Designing a nanobody against a Brevibacillus response regulator

The target was a response regulator from Brevibacillus, possibly a single domain of it: MVKAILIDDERLALLHLKNMLEQVNLDVEVIGTFTDPLAAMHAVIEQKPDVVFADIYMPGIDGLEMGRQLKATAPEIEIVFVTGDERFVMDAFELQAFDYMMKPLGLGRLQKTMARLKKKAGPGEPNDSTATNSDCKSIHRAL

The starting binder was a nanobody, numbered sequentially rather than by an antibody scheme: QVQLQESGGGLVQAGGSLRLSCAASGNTFSERDYGWYRQAPGKEREFVAAILSGGITAYADSVKGRFTISRDNAKNTVYLQMNSLKPEDTAVYYCASSPDRYWGQGTQVTVSS

Nothing was measured in the laboratory, and every structure and outcome below is a computed prediction.

Design 1. Under Ser53→Asn, predicted binding improved over the starting nanobody. Ser53, in the binder's CDR2, had only grazed Asp99 on a strand of the target, whereas Asn formed a hydrogen bond with it. The amide reaches farther than the serine hydroxyl and is a good donor to a carboxylate, which probably explained the gain. This design became the parent, the best so far and the base for the next substitution.

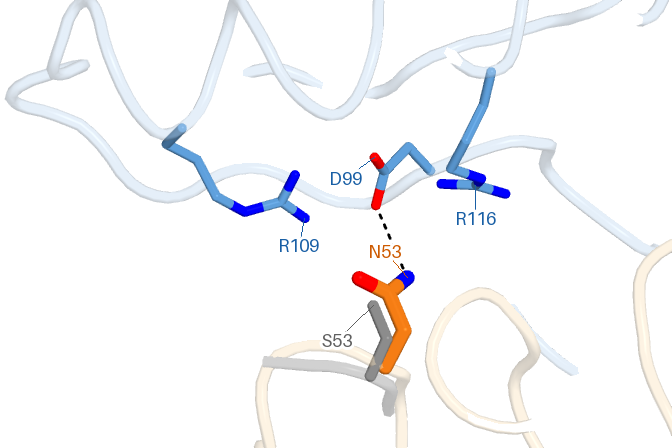
Ser53→Asn beside target Asp99, Arg109 and Arg116, with the old side chain in gray, the new one in orange and target residues in blue. In every panel, a dashed line is a polar contact in that particular model; the text follows the consensus of the predictions, so the two can differ.

Design 2. For Glu31→Gln, the prediction was weaker binding than the parent's. Glu31, in CDR1, had formed a salt bridge with Lys119 on a target helix. Gln kept the packing and the backbone hydrogen bond to target Arg116 but lost the salt bridge. Since the two side chains are nearly the same shape, the likely cost was removing a charge with nothing to replace it. Glu31 was retained.

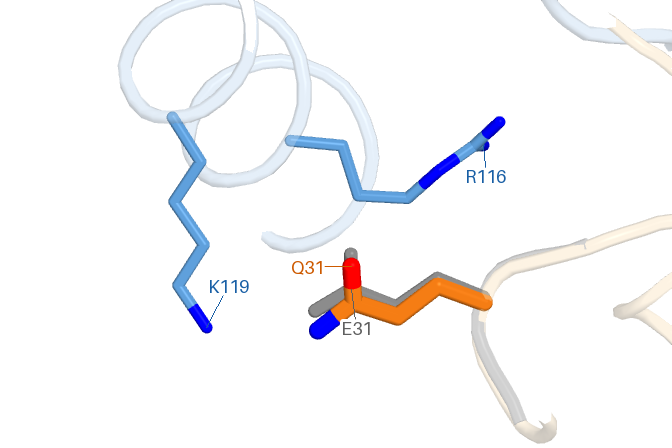
Glu31→Gln near target Arg116 and Lys119, with the old binder laid onto the new pose.

Design 3. With Leu52→Phe, modelled binding came out stronger than for the parent. Leu52, in CDR2, had rested against target Val89 and Tyr100. Phe kept both and also reached Ala92, Phe93 and Asp99, suggesting that its flat ring better filled the largely hydrophobic space between helix and strand. Nearby, binder Asp33 gained a salt bridge with target Arg116, and binder Ile56 met target Tyr100. Binder Asn53 gave up its hydrogen bond to target Asp99 and leaned on Arg116 instead, so a contact that had accompanied one improvement vanished in the next. The new parent carried Leu52→Phe/Ser53→Asn.

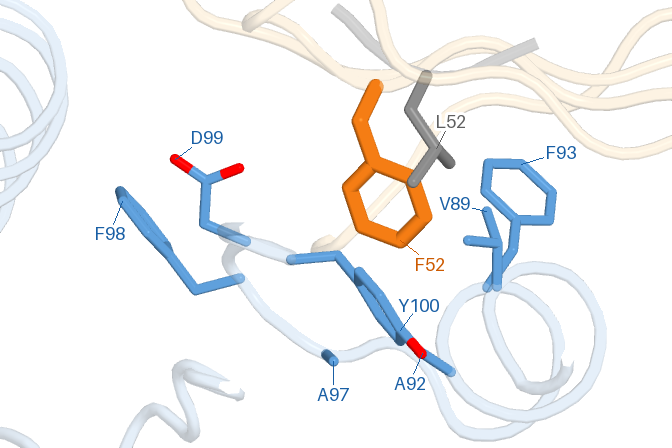
Leu52→Phe among target Val89, Ala92, Phe93, Asp99 and Tyr100.

Design 4. Phe52→Trp sharply reduced predicted binding. Trp touched all the target residues that Phe had, and Ala97 as well, so the contacts alone did not explain the drop. The larger indole may have fitted poorly in a space that suited a single ring. Touching more of the target did not amount to a better fit, and Phe52 stayed.

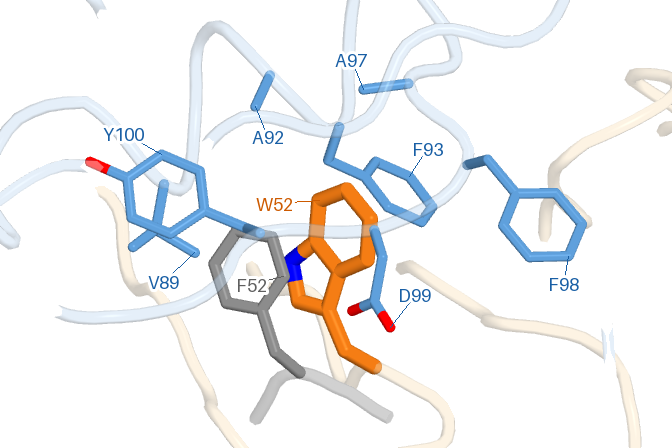
Phe52→Trp among target Val89, Ala92, Phe93, Ala97, Asp99 and Tyr100.

Design 5. Predicted binding was essentially preserved under Asn53→Asp. Like Asn, Asp packed against target Arg116, and it added a salt bridge there. Binder Tyr37 also gained a hydrogen bond to target Glu94. However, binder Glu31 stopped packing on Arg116, and binder Asp33 came close to the like-charged target Asp99. These gains and losses may have cancelled, and the parent was kept.

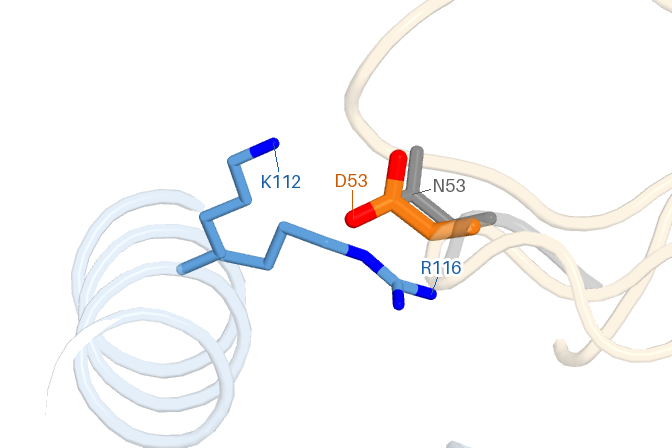
Asn53→Asp beside target Lys112 and Arg116.

Design 6. For Tyr34→Phe, computed binding was about unchanged from the parent's. This CDR1 residue made only glancing contact with target Phe93, both before and after. The substitution removed just a hydroxyl, which apparently contributed little to the interface. It was not carried forward.

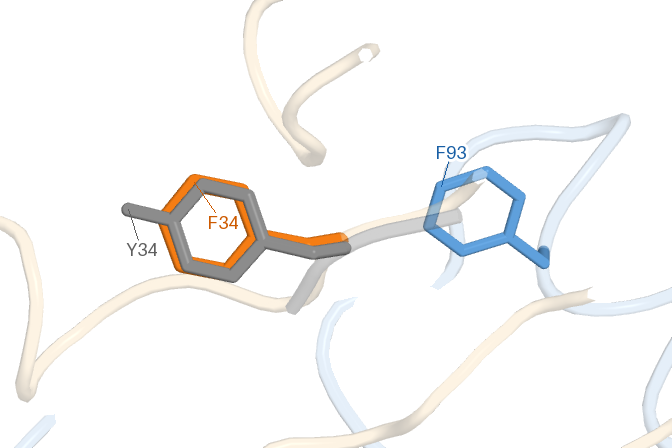
Tyr34→Phe near target Phe93.

Design 7. With Gly35→Ala, predicted binding came out far weaker than for the parent. Gly35, in CDR1, had scarcely reached target Phe93, and the new methyl group pressed against that ring. Binder Arg101 also gained packing on Phe93, and binder Tyr37 a hydrogen bond to target Glu94. But the salt bridge from binder Asp33 to target Arg116 disappeared, as did the packing of binder Phe47 on target Glu94 and of binder Pro99 on target Phe98. Glycine had probably left room for Phe93 to settle in, so that even a methyl disturbed the surrounding fit. Gly35 was retained.

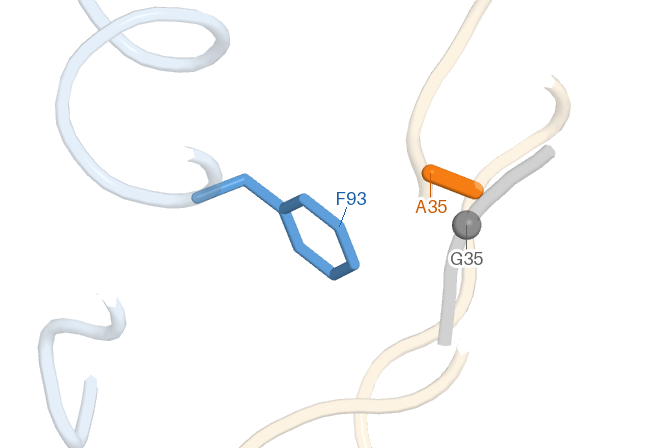
Gly35→Ala next to target Phe93.

Design 8. Glu31→Trp left modelled binding roughly as it was. Trp lost the salt bridge to target Lys119 and the backbone hydrogen bond to Arg116, but lay against Phe98, Arg116, Lys119 and Lys120 of the target. Binder Tyr37 also engaged target Glu94, and binder Phe52 reached target Phe98. An indole can pack along the long carbon chains of Lys and Arg, which plausibly repaid the lost charge in a way that Gln had not. With no net gain, the parent stood.

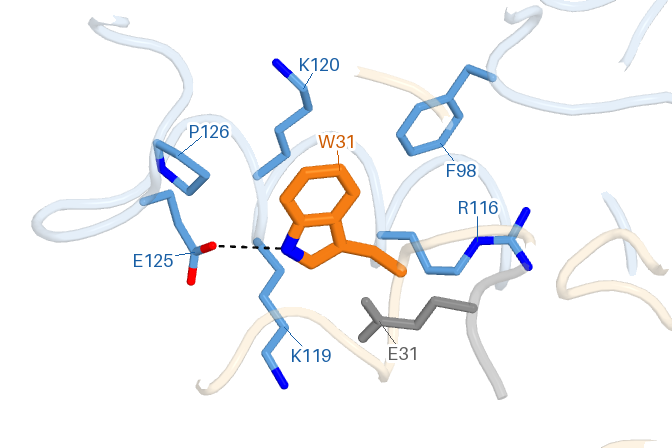
Glu31→Trp among target Phe98, Arg116, Lys119 and Lys120.

Design 9. Under Phe52→Asp, predicted binding was severely impaired. The complex could not be modelled reliably, so there were no new contacts to interpret. Phe had covered target Val89, Ala92, Phe93 and Tyr100 and had also touched Asp99. Replacing it presumably sacrificed that packing while bringing a negative charge to a mostly nonpolar site beside another carboxylate. The substitution was discarded.

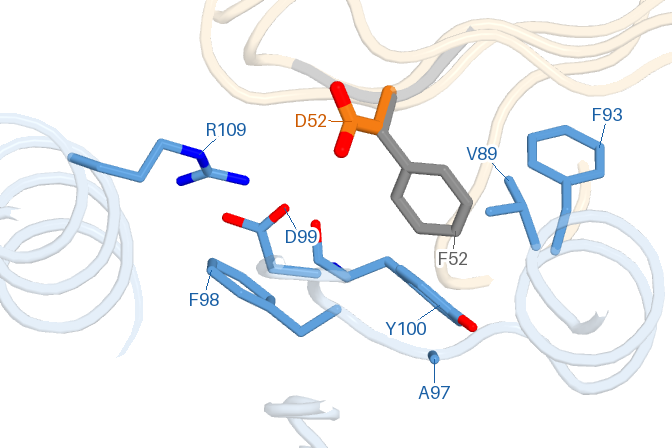
Phe52→Asp, laid onto the parent's pose, near target Val89, Phe93, Asp99 and Tyr100.

Design 10. For Gly35→Val, the prediction was much weaker binding than the parent's. Glycine had sat just within reach of target Phe93, and with Val no trustworthy binding pose emerged. Taken with the Ala result, this suggested that there was no room for a side chain here, least of all a branched one. Gly35 again remained.

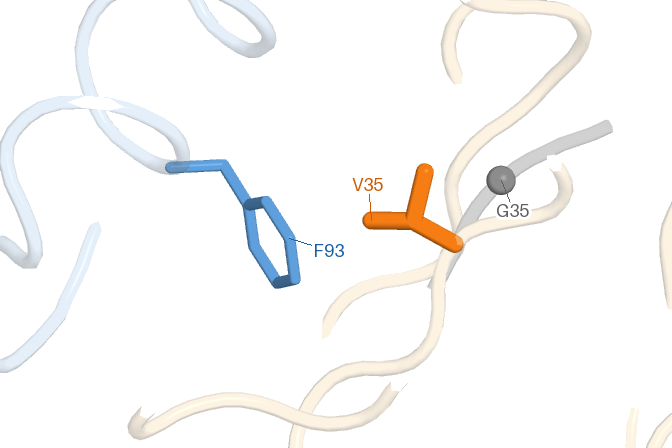
Gly35→Val next to target Phe93.

Design 11. With Pro99→Val, computed binding came out far below that of the parent. The binder's Pro99, in CDR3, had packed against Phe98 in a target loop, whereas Val only brushed target Gln96. The whole pose shifted, and binder Asp33 lost its salt bridge to target Arg116 while binder Phe47 came away from target Glu94. Proline restricts the backbone, so it may have held CDR3 in shape as well as supplying a contact. Pro99 was kept.

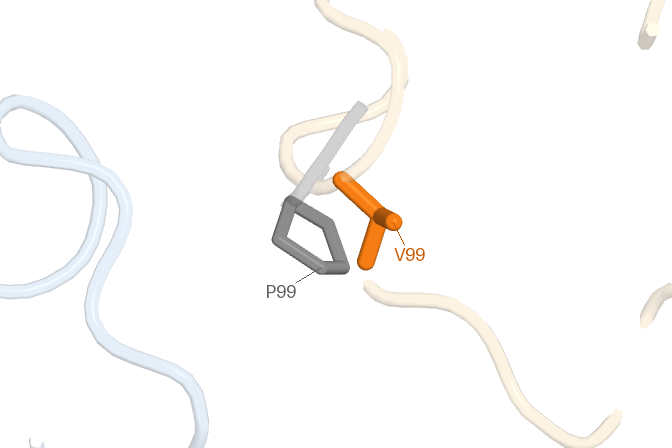
Pro99→Val, with the old binder laid onto the new pose and no target residue near enough to be drawn.

Design 12. Asn53→Trp reduced predicted binding. Asn had packed only on target Arg116, while Trp spread across Asp99, Lys112, Thr113 and Arg116 and donated a hydrogen bond to Asp99. Meanwhile, binder Pro99 lost its contact with target Phe98. A bulky ring at this polar edge may have unseated packing elsewhere, and a hydrogen bond to target Asp99 was evidently not enough in itself. The parent kept Asn53.

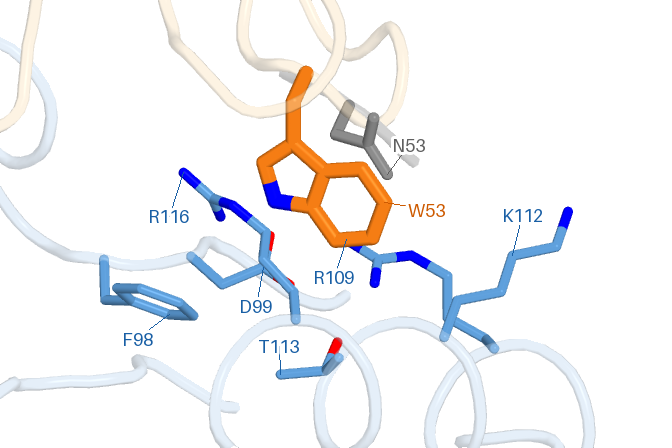
Asn53→Trp among target Asp99, Lys112, Thr113 and Arg116.

Design 13. Predicted binding was greatly impaired under Phe52→Gly. No dependable pose was found once the ring lying against target Val89, Ala92, Phe93, Asp99 and Tyr100 was gone. Gly introduced no charge, so the loss of packing, perhaps together with a looser loop, seemed sufficient to undo the interface. Phe52 stayed in place.

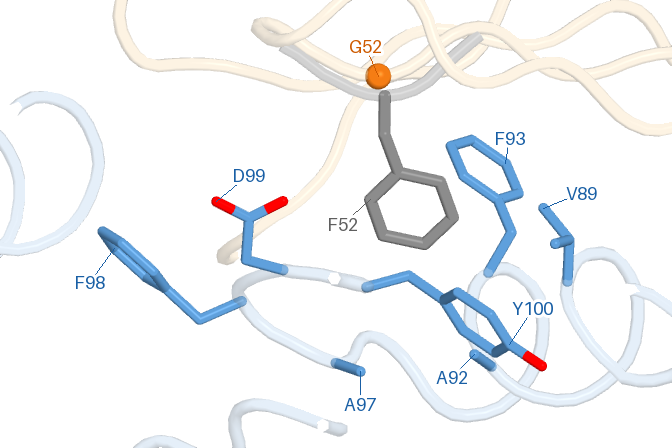
Phe52→Gly, laid onto the parent's pose, near target Val89, Ala92, Phe93, Asp99 and Tyr100.

Design 14. For Ile56→Glu, modelled binding was weakened relative to the parent. Ile56, in CDR2, had packed on target Val89, Tyr100 and Met102, and Glu touched the same residues. The difference probably lay in their chemistry, since a carboxylate is costly to strip of water against a nonpolar surface. Binder Asp33 also ended up near the like-charged target Asp99. Ile56 was retained.

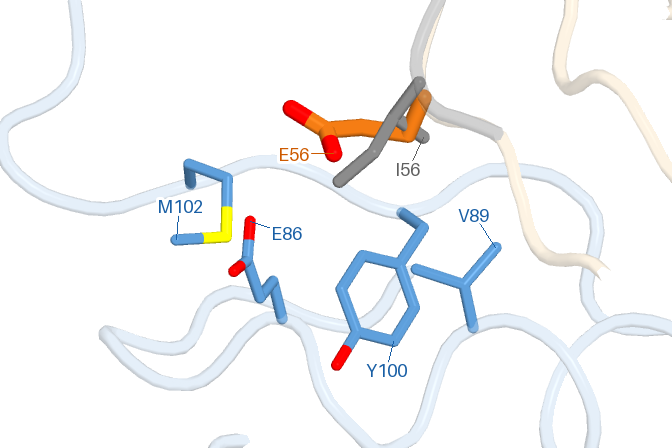
Ile56→Glu among target Glu86, Val89, Tyr100 and Met102.

Design 15. With Asp33→Asn, predicted binding came out stronger than for the parent. Asp33, in CDR1, had packed on target Phe93 and formed a salt bridge with Arg116. Asn kept the packing and traded the salt bridge for hydrogen bonds to the backbone of target Ala97 and Phe98, while binder Phe52 gained contact with Ala97. Unlike a carboxylate, an amide can donate to backbone carbonyls, and it would also avoid the repulsion from target Asp99 suggested by designs 5 and 14. These advantages apparently outweighed the lost salt bridge, and the substitution was carried forward.

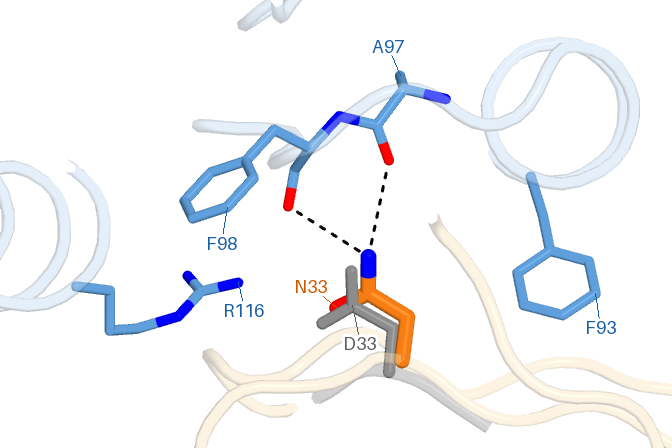
Asp33→Asn near target Phe93, Ala97, Phe98 and Arg116.

The best design overall carried Asp33→Asn/Leu52→Phe/Ser53→Asn. It was predicted to bind far better than the starting nanobody, and its interface was modelled with confidence.

Its sequence was: QVQLQESGGGLVQAGGSLRLSCAASGNTFSERNYGWYRQAPGKEREFVAAIFNGGITAYADSVKGRFTISRDNAKNTVYLQMNSLKPEDTAVYYCASSPDRYWGQGTQVTVSS

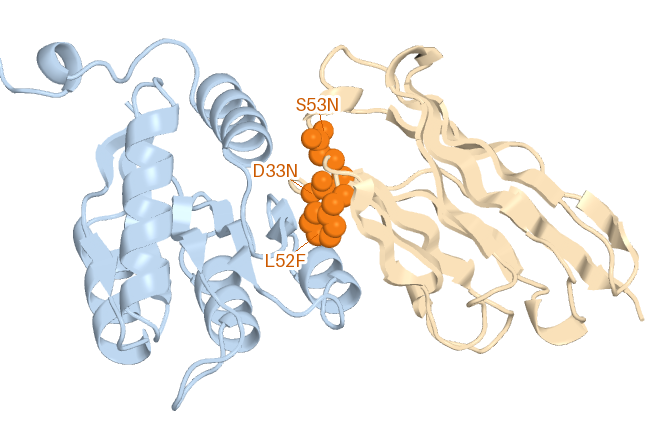
The whole final complex, with the target in pale blue, the binder in pale orange and the side chains that differ from the start as orange spheres.

For this target, the predictions favored a close fit around Phe93 and the hydrophobic surface formed by Val89, Met90, Ala92, Tyr100 and Met102. On the binder, that meant Phe at 52, which did better than Leu and far better than Trp, Asp or Gly, and a nonpolar Ile rather than Glu at 56. It also meant leaving Gly35 without a side chain and keeping Pro99 against target Phe98. Binder Tyr37, Ala50 and Ser98 packed on target Phe93, and binder Phe47 and Ala58 on target Met90. In CDR3, Asp100 paired with target Lys120 and Arg101 hydrogen-bonded to the backbone of target Phe93. None of these supporting positions was varied, so their preferences remained untested.

Around that core, the predictions favored a neutral hydrogen-bond donor, Asn, at binder position 33, facing the backbone of target Ala97 and Phe98. Position 53 suited a compact polar residue, with Asn and Asp about equal. Position 31 suited either Glu, to pair with target Lys119, or Trp, to pack broadly in its place, but not Gln. The changes to avoid were crowding target Phe93, emptying or overfilling position 52, adding bulk at 53, replacing the CDR3 proline with Val, and placing negative charge on the target's hydrophobic surface.